# Substitutions in a minibinder against a halobacterial transcription anti-termination factor

The starting design was a 65-residue helical minibinder that could not be placed with confidence on its target, a transcription anti-termination factor from Halobacteria.

Target sequence: MTATDIADDVRDDNETALSRLGSSKALYAITGGEMESEAILTAAADRAHAASETFAAWVPEADAEAEQDLFDEAAQLTADHYEQVLGKLDDHDPGEVPAIQTQLRDADDAAARLGGLLGHTLVANKLIEQFTGFFVGDADPQTASLFRGYGGDIDELRENVLDLIDDLDADPDAEAQSASSPDSASPRQDAVAAAATEAIQAAYESYTEQLEAMGVNPKPVC

Starting binder: APIMVREIREFLDQYSNGTPEELFQKYLKWVKPGDFGDDPYGEFSEVEKEYLWQFFIKTLREYRQ

Predicted starting complex, target first:
Amino acid sequence: MTATDIADDVRDDNETALSRLGSSKALYAITGGEMESEAILTAAADRAHAASETFAAWVPEADAEAEQDLFDEAAQLTADHYEQVLGKLDDHDPGEVPAIQTQLRDADDAAARLGGLLGHTLVANKLIEQFTGFFVGDADPQTASLFRGYGGDIDELRENVLDLIDDLDADPDAEAQSASSPDSASPRQDAVAAAATEAIQAAYESYTEQLEAMGVNPKPVC
Amino acid sequence: APIMVREIREFLDQYSNGTPEELFQKYLKWVKPGDFGDDPYGEFSEVEKEYLWQFFIKTLREYRQ
């Protein structure tokens, strides 16, 4: 089983959560119902800042140099996203840490961190699509272009996560951790998928709680 | 957004014949997706189209009254 197959399984297993996180209700949830440009930019800044701190903290904890390089890339990328969004705001003090980042900060081994980062990229892409769409609809082409670029950056980061997982699974020393058959997940792959799901579900639980606190139905299954 | 309403009205002054859906597809080409990104040949995403449609259909209905 490839890392791409693992990511596809994670998407399938969390289809409802990701679909709802990719709706305009997700923007409603993270802004507290303030669907306007400053609130959207503030939410985007808070999320990028919190992510940059999560990934920066993982760097010294990672055992392998390849993992350290990946988490450093993730930290620098999200810090750059944060700084660019700040350029659109008059003033910003970082707010409450998003639930997904609190969940990621509990990761204490390589599989949990790689899976957490994978889950982060899947959630981030959904929200970034909504940010981009919002600013297209607000006739702000510069800000829309900024978030569209972030979407591409996150896609590339996810590919680097998947490449590292495949490299780890191809290691000859990993034969003791091999799946029982070619079509089944290894213990590492199971742990990565589980951590990715936990990240997505943390974001989804927060989405549900925020909408329910405002009296909004998070859109029941039809 | 007052600026987007004005742009849609300028479009409709030139291209007012057709169903709302036909007009919207022409509007998407008229707006030039490259103005919202670095790729001059890029197309709007489905999410971006959803946001644009809401403004377009509201403006079209007001324009036709």

All structures here were modelled, so every effect on binding is a prediction, not a measurement. Each variant was made from the template, the best design at that point, and compared with it.

## 1. p.Ala1Ser

This substitution replaced the binder's N-terminal alanine, whose contacts were unknown without a reliable pose. With p.Ala1Ser in place, the binder was predicted to outperform the starting design, and it became the template. It now had a defined pose, with Ser1 against target Asp138. A small hydroxyl side chain probably suits that acidic neighbour.

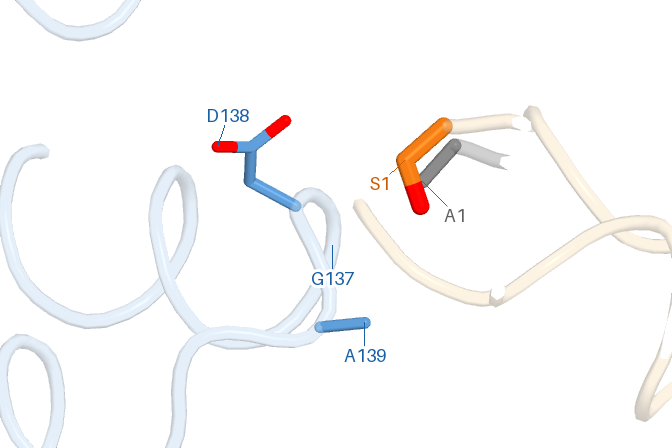
The p.Ala1Ser site, with the old side chain in gray, the new one in orange, and target Gly137, Asp138 and Ala139 in blue. Throughout, dashed lines are the polar contacts of just the one model drawn; the text follows the consensus of the predictions, so the two can differ.

## 2. p.Glu48Ser

Glu48, in binder helix 3, lay against target Thr132, Gly133 and Val136 and formed a salt bridge with Arg148. Modelled against the target, p.Glu48Ser showed a large loss in affinity. No dependable pose remained, presumably because serine has neither the reach for that packing nor the charge to pair with arginine.

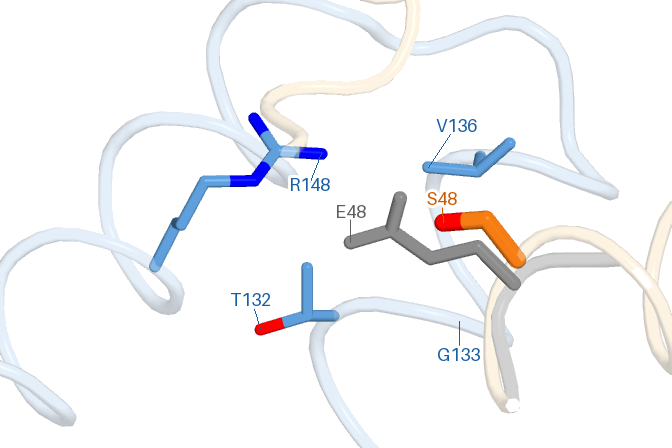
Variant p.Glu48Ser laid onto the template's pose, beside target Thr132, Gly133, Val136 and Arg148.

## 3. p.Ser1His

The template's Ser1 rested on target Asp138. As a result of p.Ser1His, predicted affinity fell sharply, and the binder's placement became uncertain. Taken with the alanine result, this suggested that the terminus needs a side chain both small and polar.

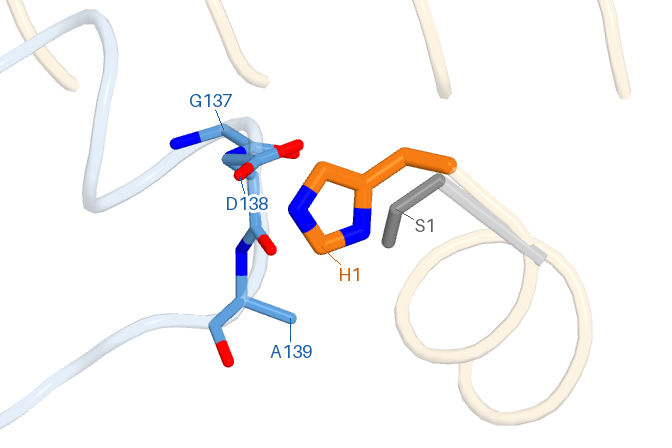
Variant p.Ser1His superposed on the template's pose, near target Gly137, Asp138 and Ala139.

## 4. p.Glu48Tyr

Tyrosine replaced binder Glu48, the partner of target Arg148 and neighbour of Thr132, Gly133 and Val136. Computed binding after p.Glu48Tyr deteriorated severely, leaving no trustworthy pose. Tyrosine has ample length, but its neutral, rigid ring probably could not stand in for a flexible acid.

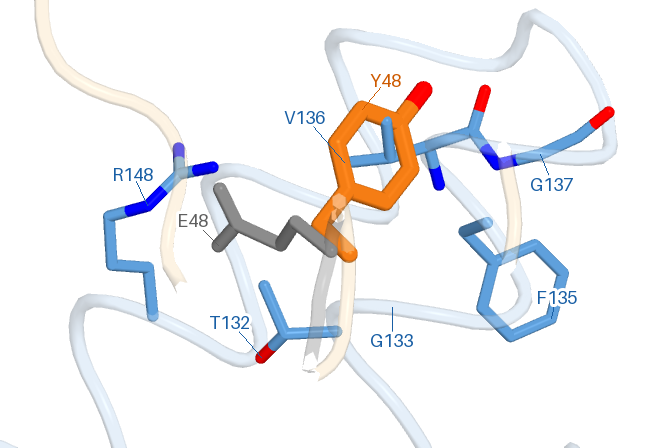
Variant p.Glu48Tyr in the template's pose, with target residues including Thr132, Val136 and Arg148.

## 5. p.Ile3Leu

Ile3, early in binder helix 1, contacted target Ala139. With p.Ile3Leu in place, the binder was predicted to match the template, which was retained. Leu3 made no persistent contact with the target, so the isoleucine's packing was probably worth little.

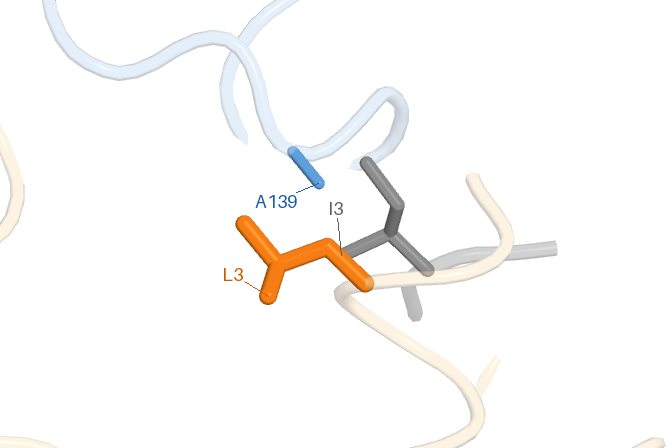
The p.Ile3Leu site beside target Ala139.

## 6. p.Glu48Leu

Here leucine took the place of binder Glu48, which spanned target Thr132, Gly133 and Val136 and paired with Arg148. Variant p.Glu48Leu gave a large loss in computed affinity and could not be positioned reliably. Small, aromatic and aliphatic replacements had now fared alike, pointing to the missing carboxylate and its salt bridge as the common cause.

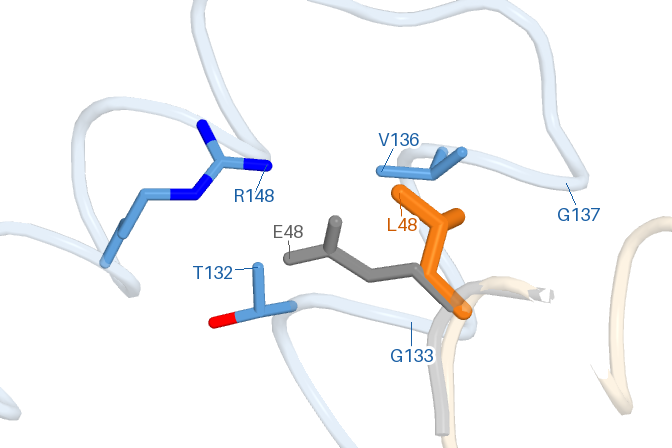
Variant p.Glu48Leu overlaid on the template's pose, with target Thr132, Gly133, Val136, Gly137 and Arg148.

## 7. p.Asp38Ala

Asp38, in a binder loop, only grazed target Ser145. Following p.Asp38Ala, predicted affinity held, and the template was unchanged. Ala38 brushed target Arg148. Binder Phe36 lost its contact with target Pro141 and its backbone hydrogen bond to Arg148, but the backbone of binder Gly37 bonded to that arginine instead, perhaps compensating.

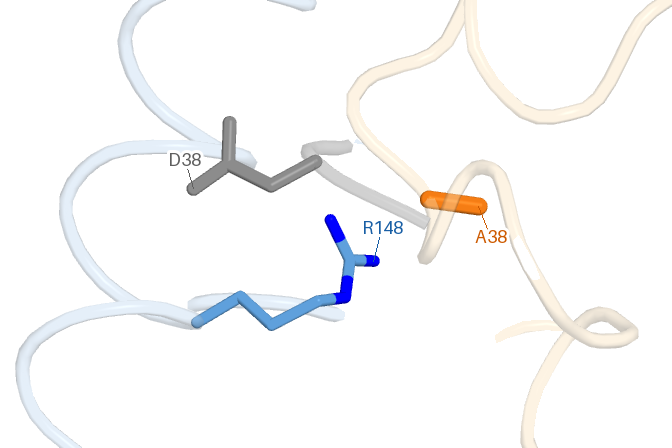
The p.Asp38Ala site near target Arg148, with the template laid onto the variant's pose.

## 8. p.Phe36Tyr

Phe36, in binder helix 2, touched target Val136 and Pro141, and its backbone hydrogen-bonded to Arg148. Modelled binding after p.Phe36Tyr remained comparable, and the substitution was not kept. Tyr36 held no lasting target contact, which suggested that the interactions at this position were dispensable.

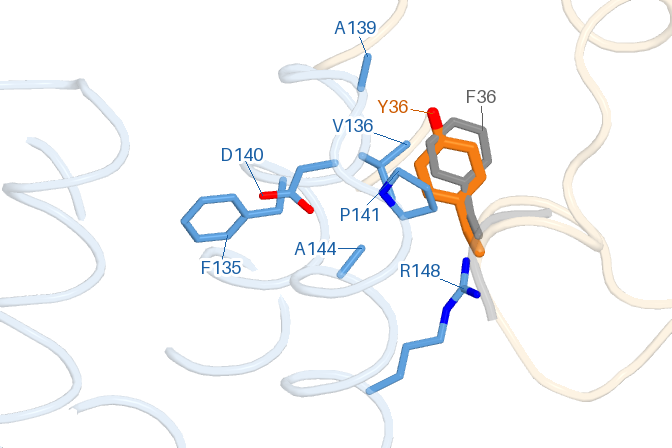
The p.Phe36Tyr site, with target residues including Val136, Pro141 and Arg148.

## 9. p.Tyr51Leu

Tyr51, in binder helix 3, hydrogen-bonded to target Gln130 and lay across Gln130, Gly133 and Phe134. With p.Tyr51Leu in place, the binder was predicted to fall far short of the template, and it had no well-defined pose. A glycine leaves a shallow hollow on a helix that a flat ring can cover. Leucine probably covered it poorly and also lacked the hydroxyl, although this variant could not separate the two effects.

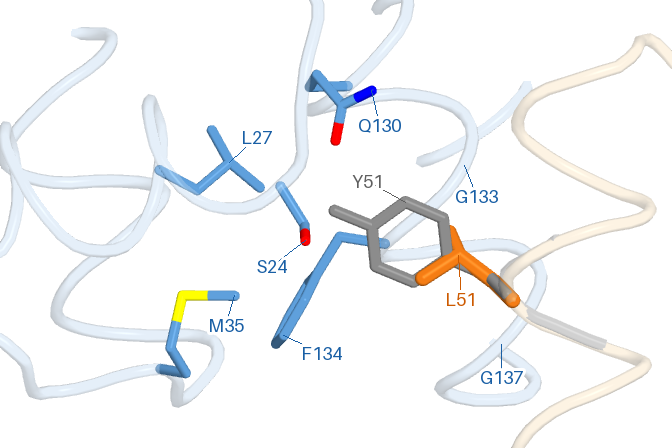
Variant p.Tyr51Leu placed in the template's pose, with target residues including Gln130, Gly133 and Phe134.

## 10. p.Asp35Phe

Asp35, in binder helix 2, made only glancing contact with target Pro141. Variant p.Asp35Phe showed a large gain in predicted affinity and became the template. Phe35 settled onto target Val136 and Pro141. Binder Phe36 gave up both contacts and now leaned on target Arg148 without its backbone hydrogen bond. The likely benefit was a hydrophobic ring, in place of a charge, over a nonpolar patch.

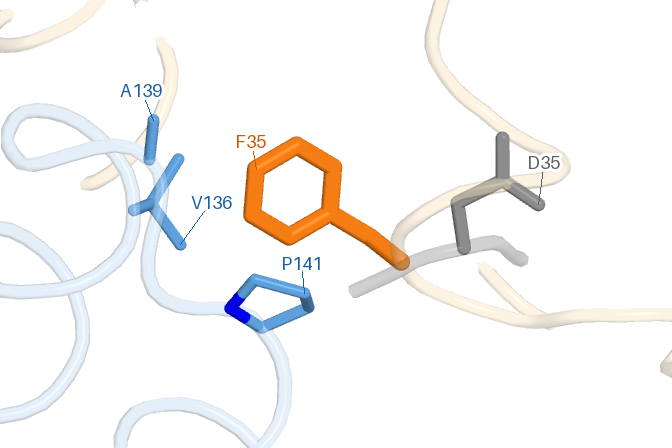
The p.Asp35Phe site with target Val136, Ala139 and Pro141.

## 11. p.Gly34Tyr

Next door in binder helix 2, Gly34 scarcely reached target Pro141. As a result of p.Gly34Tyr, computed affinity increased, and the substitution was carried forward. Tyr34 packed against target Ala139 and Pro141 and hydrogen-bonded to the Ala139 backbone. This added hold on the target loop apparently outweighed a lost contact between binder Glu48 and target Gly133.

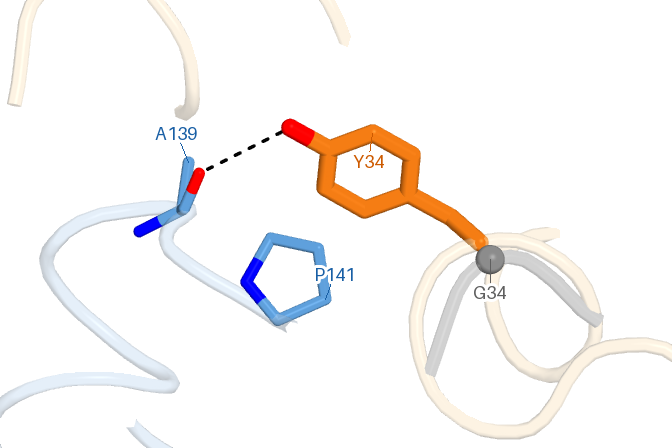
The p.Gly34Tyr site with target Ala139 and Pro141.

## 12. p.Leu52Phe

Leu52, in binder helix 3, sat against target Val136. Predicted binding after p.Leu52Phe deteriorated greatly. Phe52 still touched the same valine, so the contacts did not explain the drop. The larger ring may have fitted badly in a space that suited leucine.

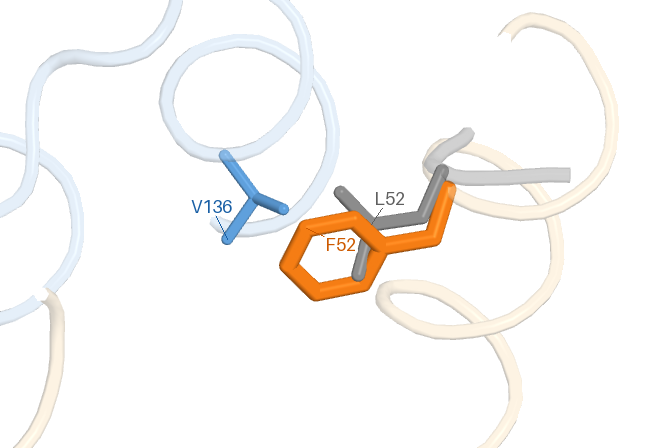
The p.Leu52Phe site beside target Val136.

## 13. p.Met4Tyr

Met4, in binder helix 1, lay over target Gly137 and Ala139. Carrying p.Met4Tyr, the binder was predicted to underperform the template by a wide margin. Tyr4 kept both contacts, reached target Val136 and hydrogen-bonded to its backbone, but binder Ser1 came off target Asp138. The bulky ring may have displaced the N-terminus, at a cost that the new contacts did not repay.

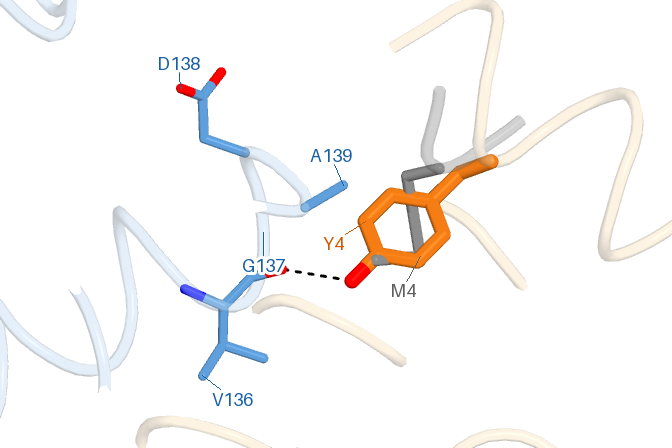
The p.Met4Tyr site with target Val136, Gly137, Asp138 and Ala139.

## 14. p.Phe35Glu

In the current template, Phe35 covered target Val136, Ala139 and Pro141. Modelled against the target, p.Phe35Glu gave a steep loss in affinity. Glu35 merely skimmed target Pro141, much as aspartate had, consistent with an acid being ill suited to this nonpolar surface.

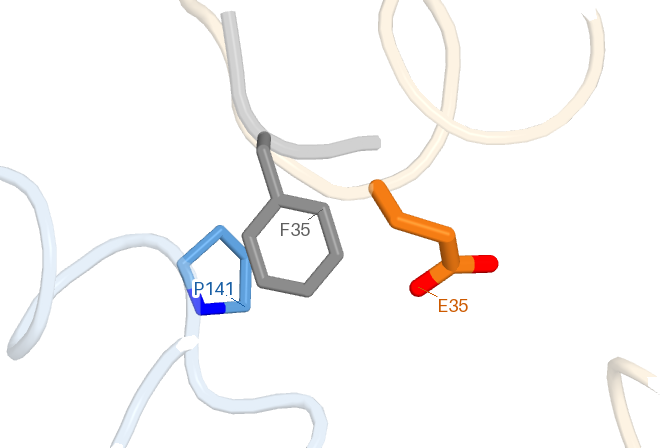
The p.Phe35Glu site near target Pro141, with the template superposed on the variant's pose.

## 15. p.Gln14Glu

Gln14, further along binder helix 1, had no consistent contact with the target. With p.Gln14Glu, expected affinity held, and the template stood. Glu14 also stayed clear of the target, which probably explains why the added charge mattered little.

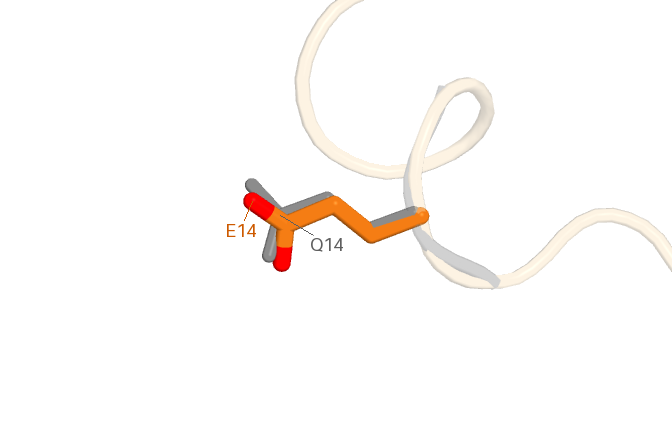
The p.Gln14Glu site, with no target residue near enough to draw.

## 16. p.Phe35Gln

This substitution put a neutral amide where binder Phe35 met target Val136, Ala139 and Pro141. Computed binding after p.Phe35Gln deteriorated sharply. Gln35 touched target Val136 and hydrogen-bonded to its backbone, but no longer packed against the other two. Avoiding a negative charge thus seemed insufficient here, and the ring's broad hydrophobic face was probably what counted.

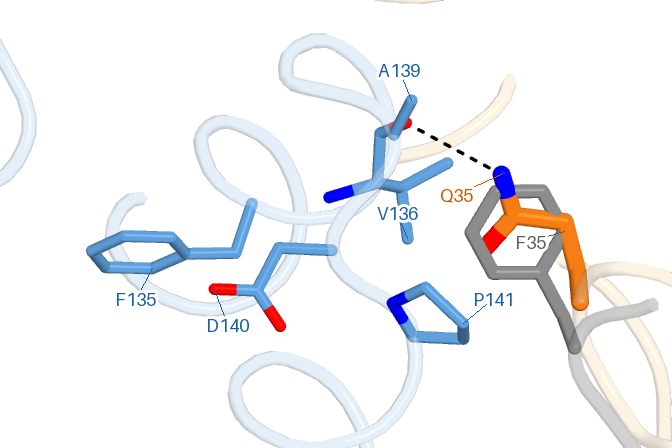
The p.Phe35Gln site, with target residues including Val136, Ala139 and Pro141.

## 17. p.Glu7Leu

Glu7, in binder helix 1, made no sustained contact with the target. With p.Glu7Leu in place, the binder was predicted to outperform the template, and replaced it. Leu7 only brushed target Ala139, too little to explain the gain. Removing a charge near the nonpolar patch or stabilizing the helix might have contributed.

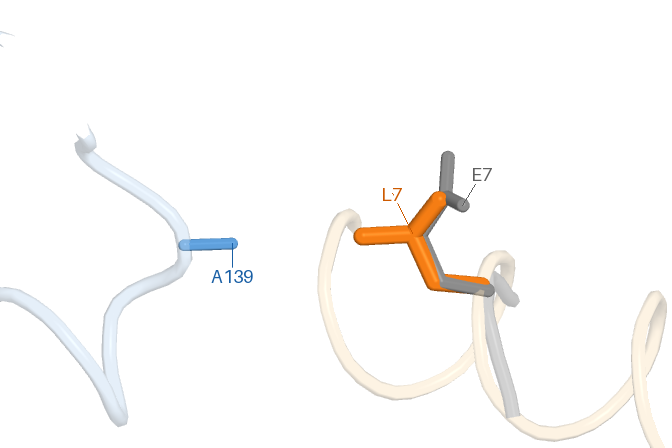
The p.Glu7Leu site near target Ala139.

## 18. p.Val47Thr

Val47, in binder helix 3, rested against target Glu129 and Gln130. Variant p.Val47Thr showed essentially no change in predicted affinity and was not adopted. Thr47 kept both contacts, probably because threonine has nearly the shape of valine and these polar neighbours tolerate a hydroxyl.

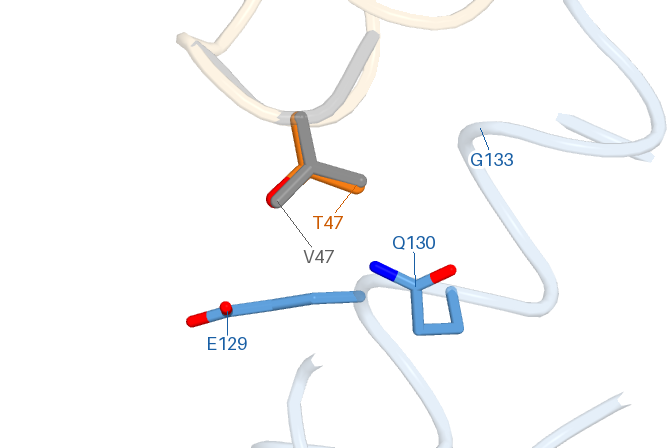
The p.Val47Thr site with target Glu129, Gln130 and Gly133.

## The final design and its interface

The best design of the series carried p.Ala1Ser + p.Glu7Leu + p.Gly34Tyr + p.Asp35Phe. It was predicted to bind far better than the start, with a confidently modelled interface.

Final binder: SPIMVRLIREFLDQYSNGTPEELFQKYLKWVKPYFFGDDPYGEFSEVEKEYLWQFFIKTLREYRQ

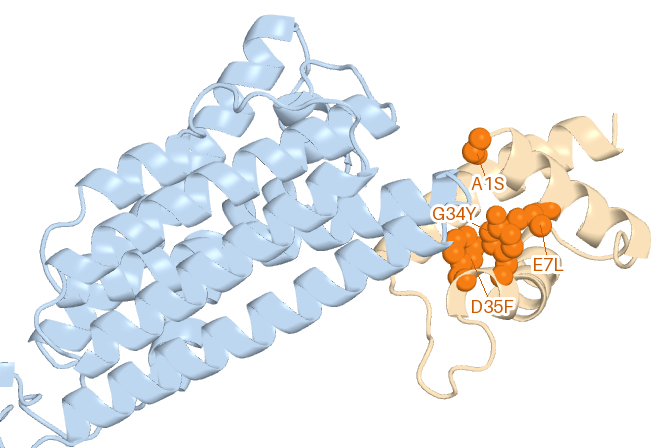
The whole final complex, with the target in pale blue, the binder in pale orange, and side chains that differ from the start as orange spheres.

The predictions favored a binder that covered the target's helical stretch from Glu129 to Asp138, continued over the loop to Pro141, and offered an acid to Arg148. In binder helix 3, that meant glutamate at 48 for the salt bridge, tyrosine at 51 over target Gln130, Gly133 and Phe134, and leucine at 52 against target Val136. Binder Phe44 and Phe55 contacted target Val136 and Gly137, respectively, but were never varied.

In binder helix 2, the predictions favored phenylalanine at 35 on the nonpolar patch, and tyrosine at 34 to pack on the loop and bond to its backbone. Near the N-terminus they preferred a small, polar serine at 1, a flexible methionine at 4 and, for less clear reasons, leucine at 7. Binder positions 3, 14, 36, 38 and 47 each tolerated the one substitution tried.

The models argued against removing the acid at binder position 48, trading the tyrosine at 51 for leucine, putting an acid or amide at 35, and introducing rings at 1, 4 or 52, even where the new side chain added a hydrogen bond.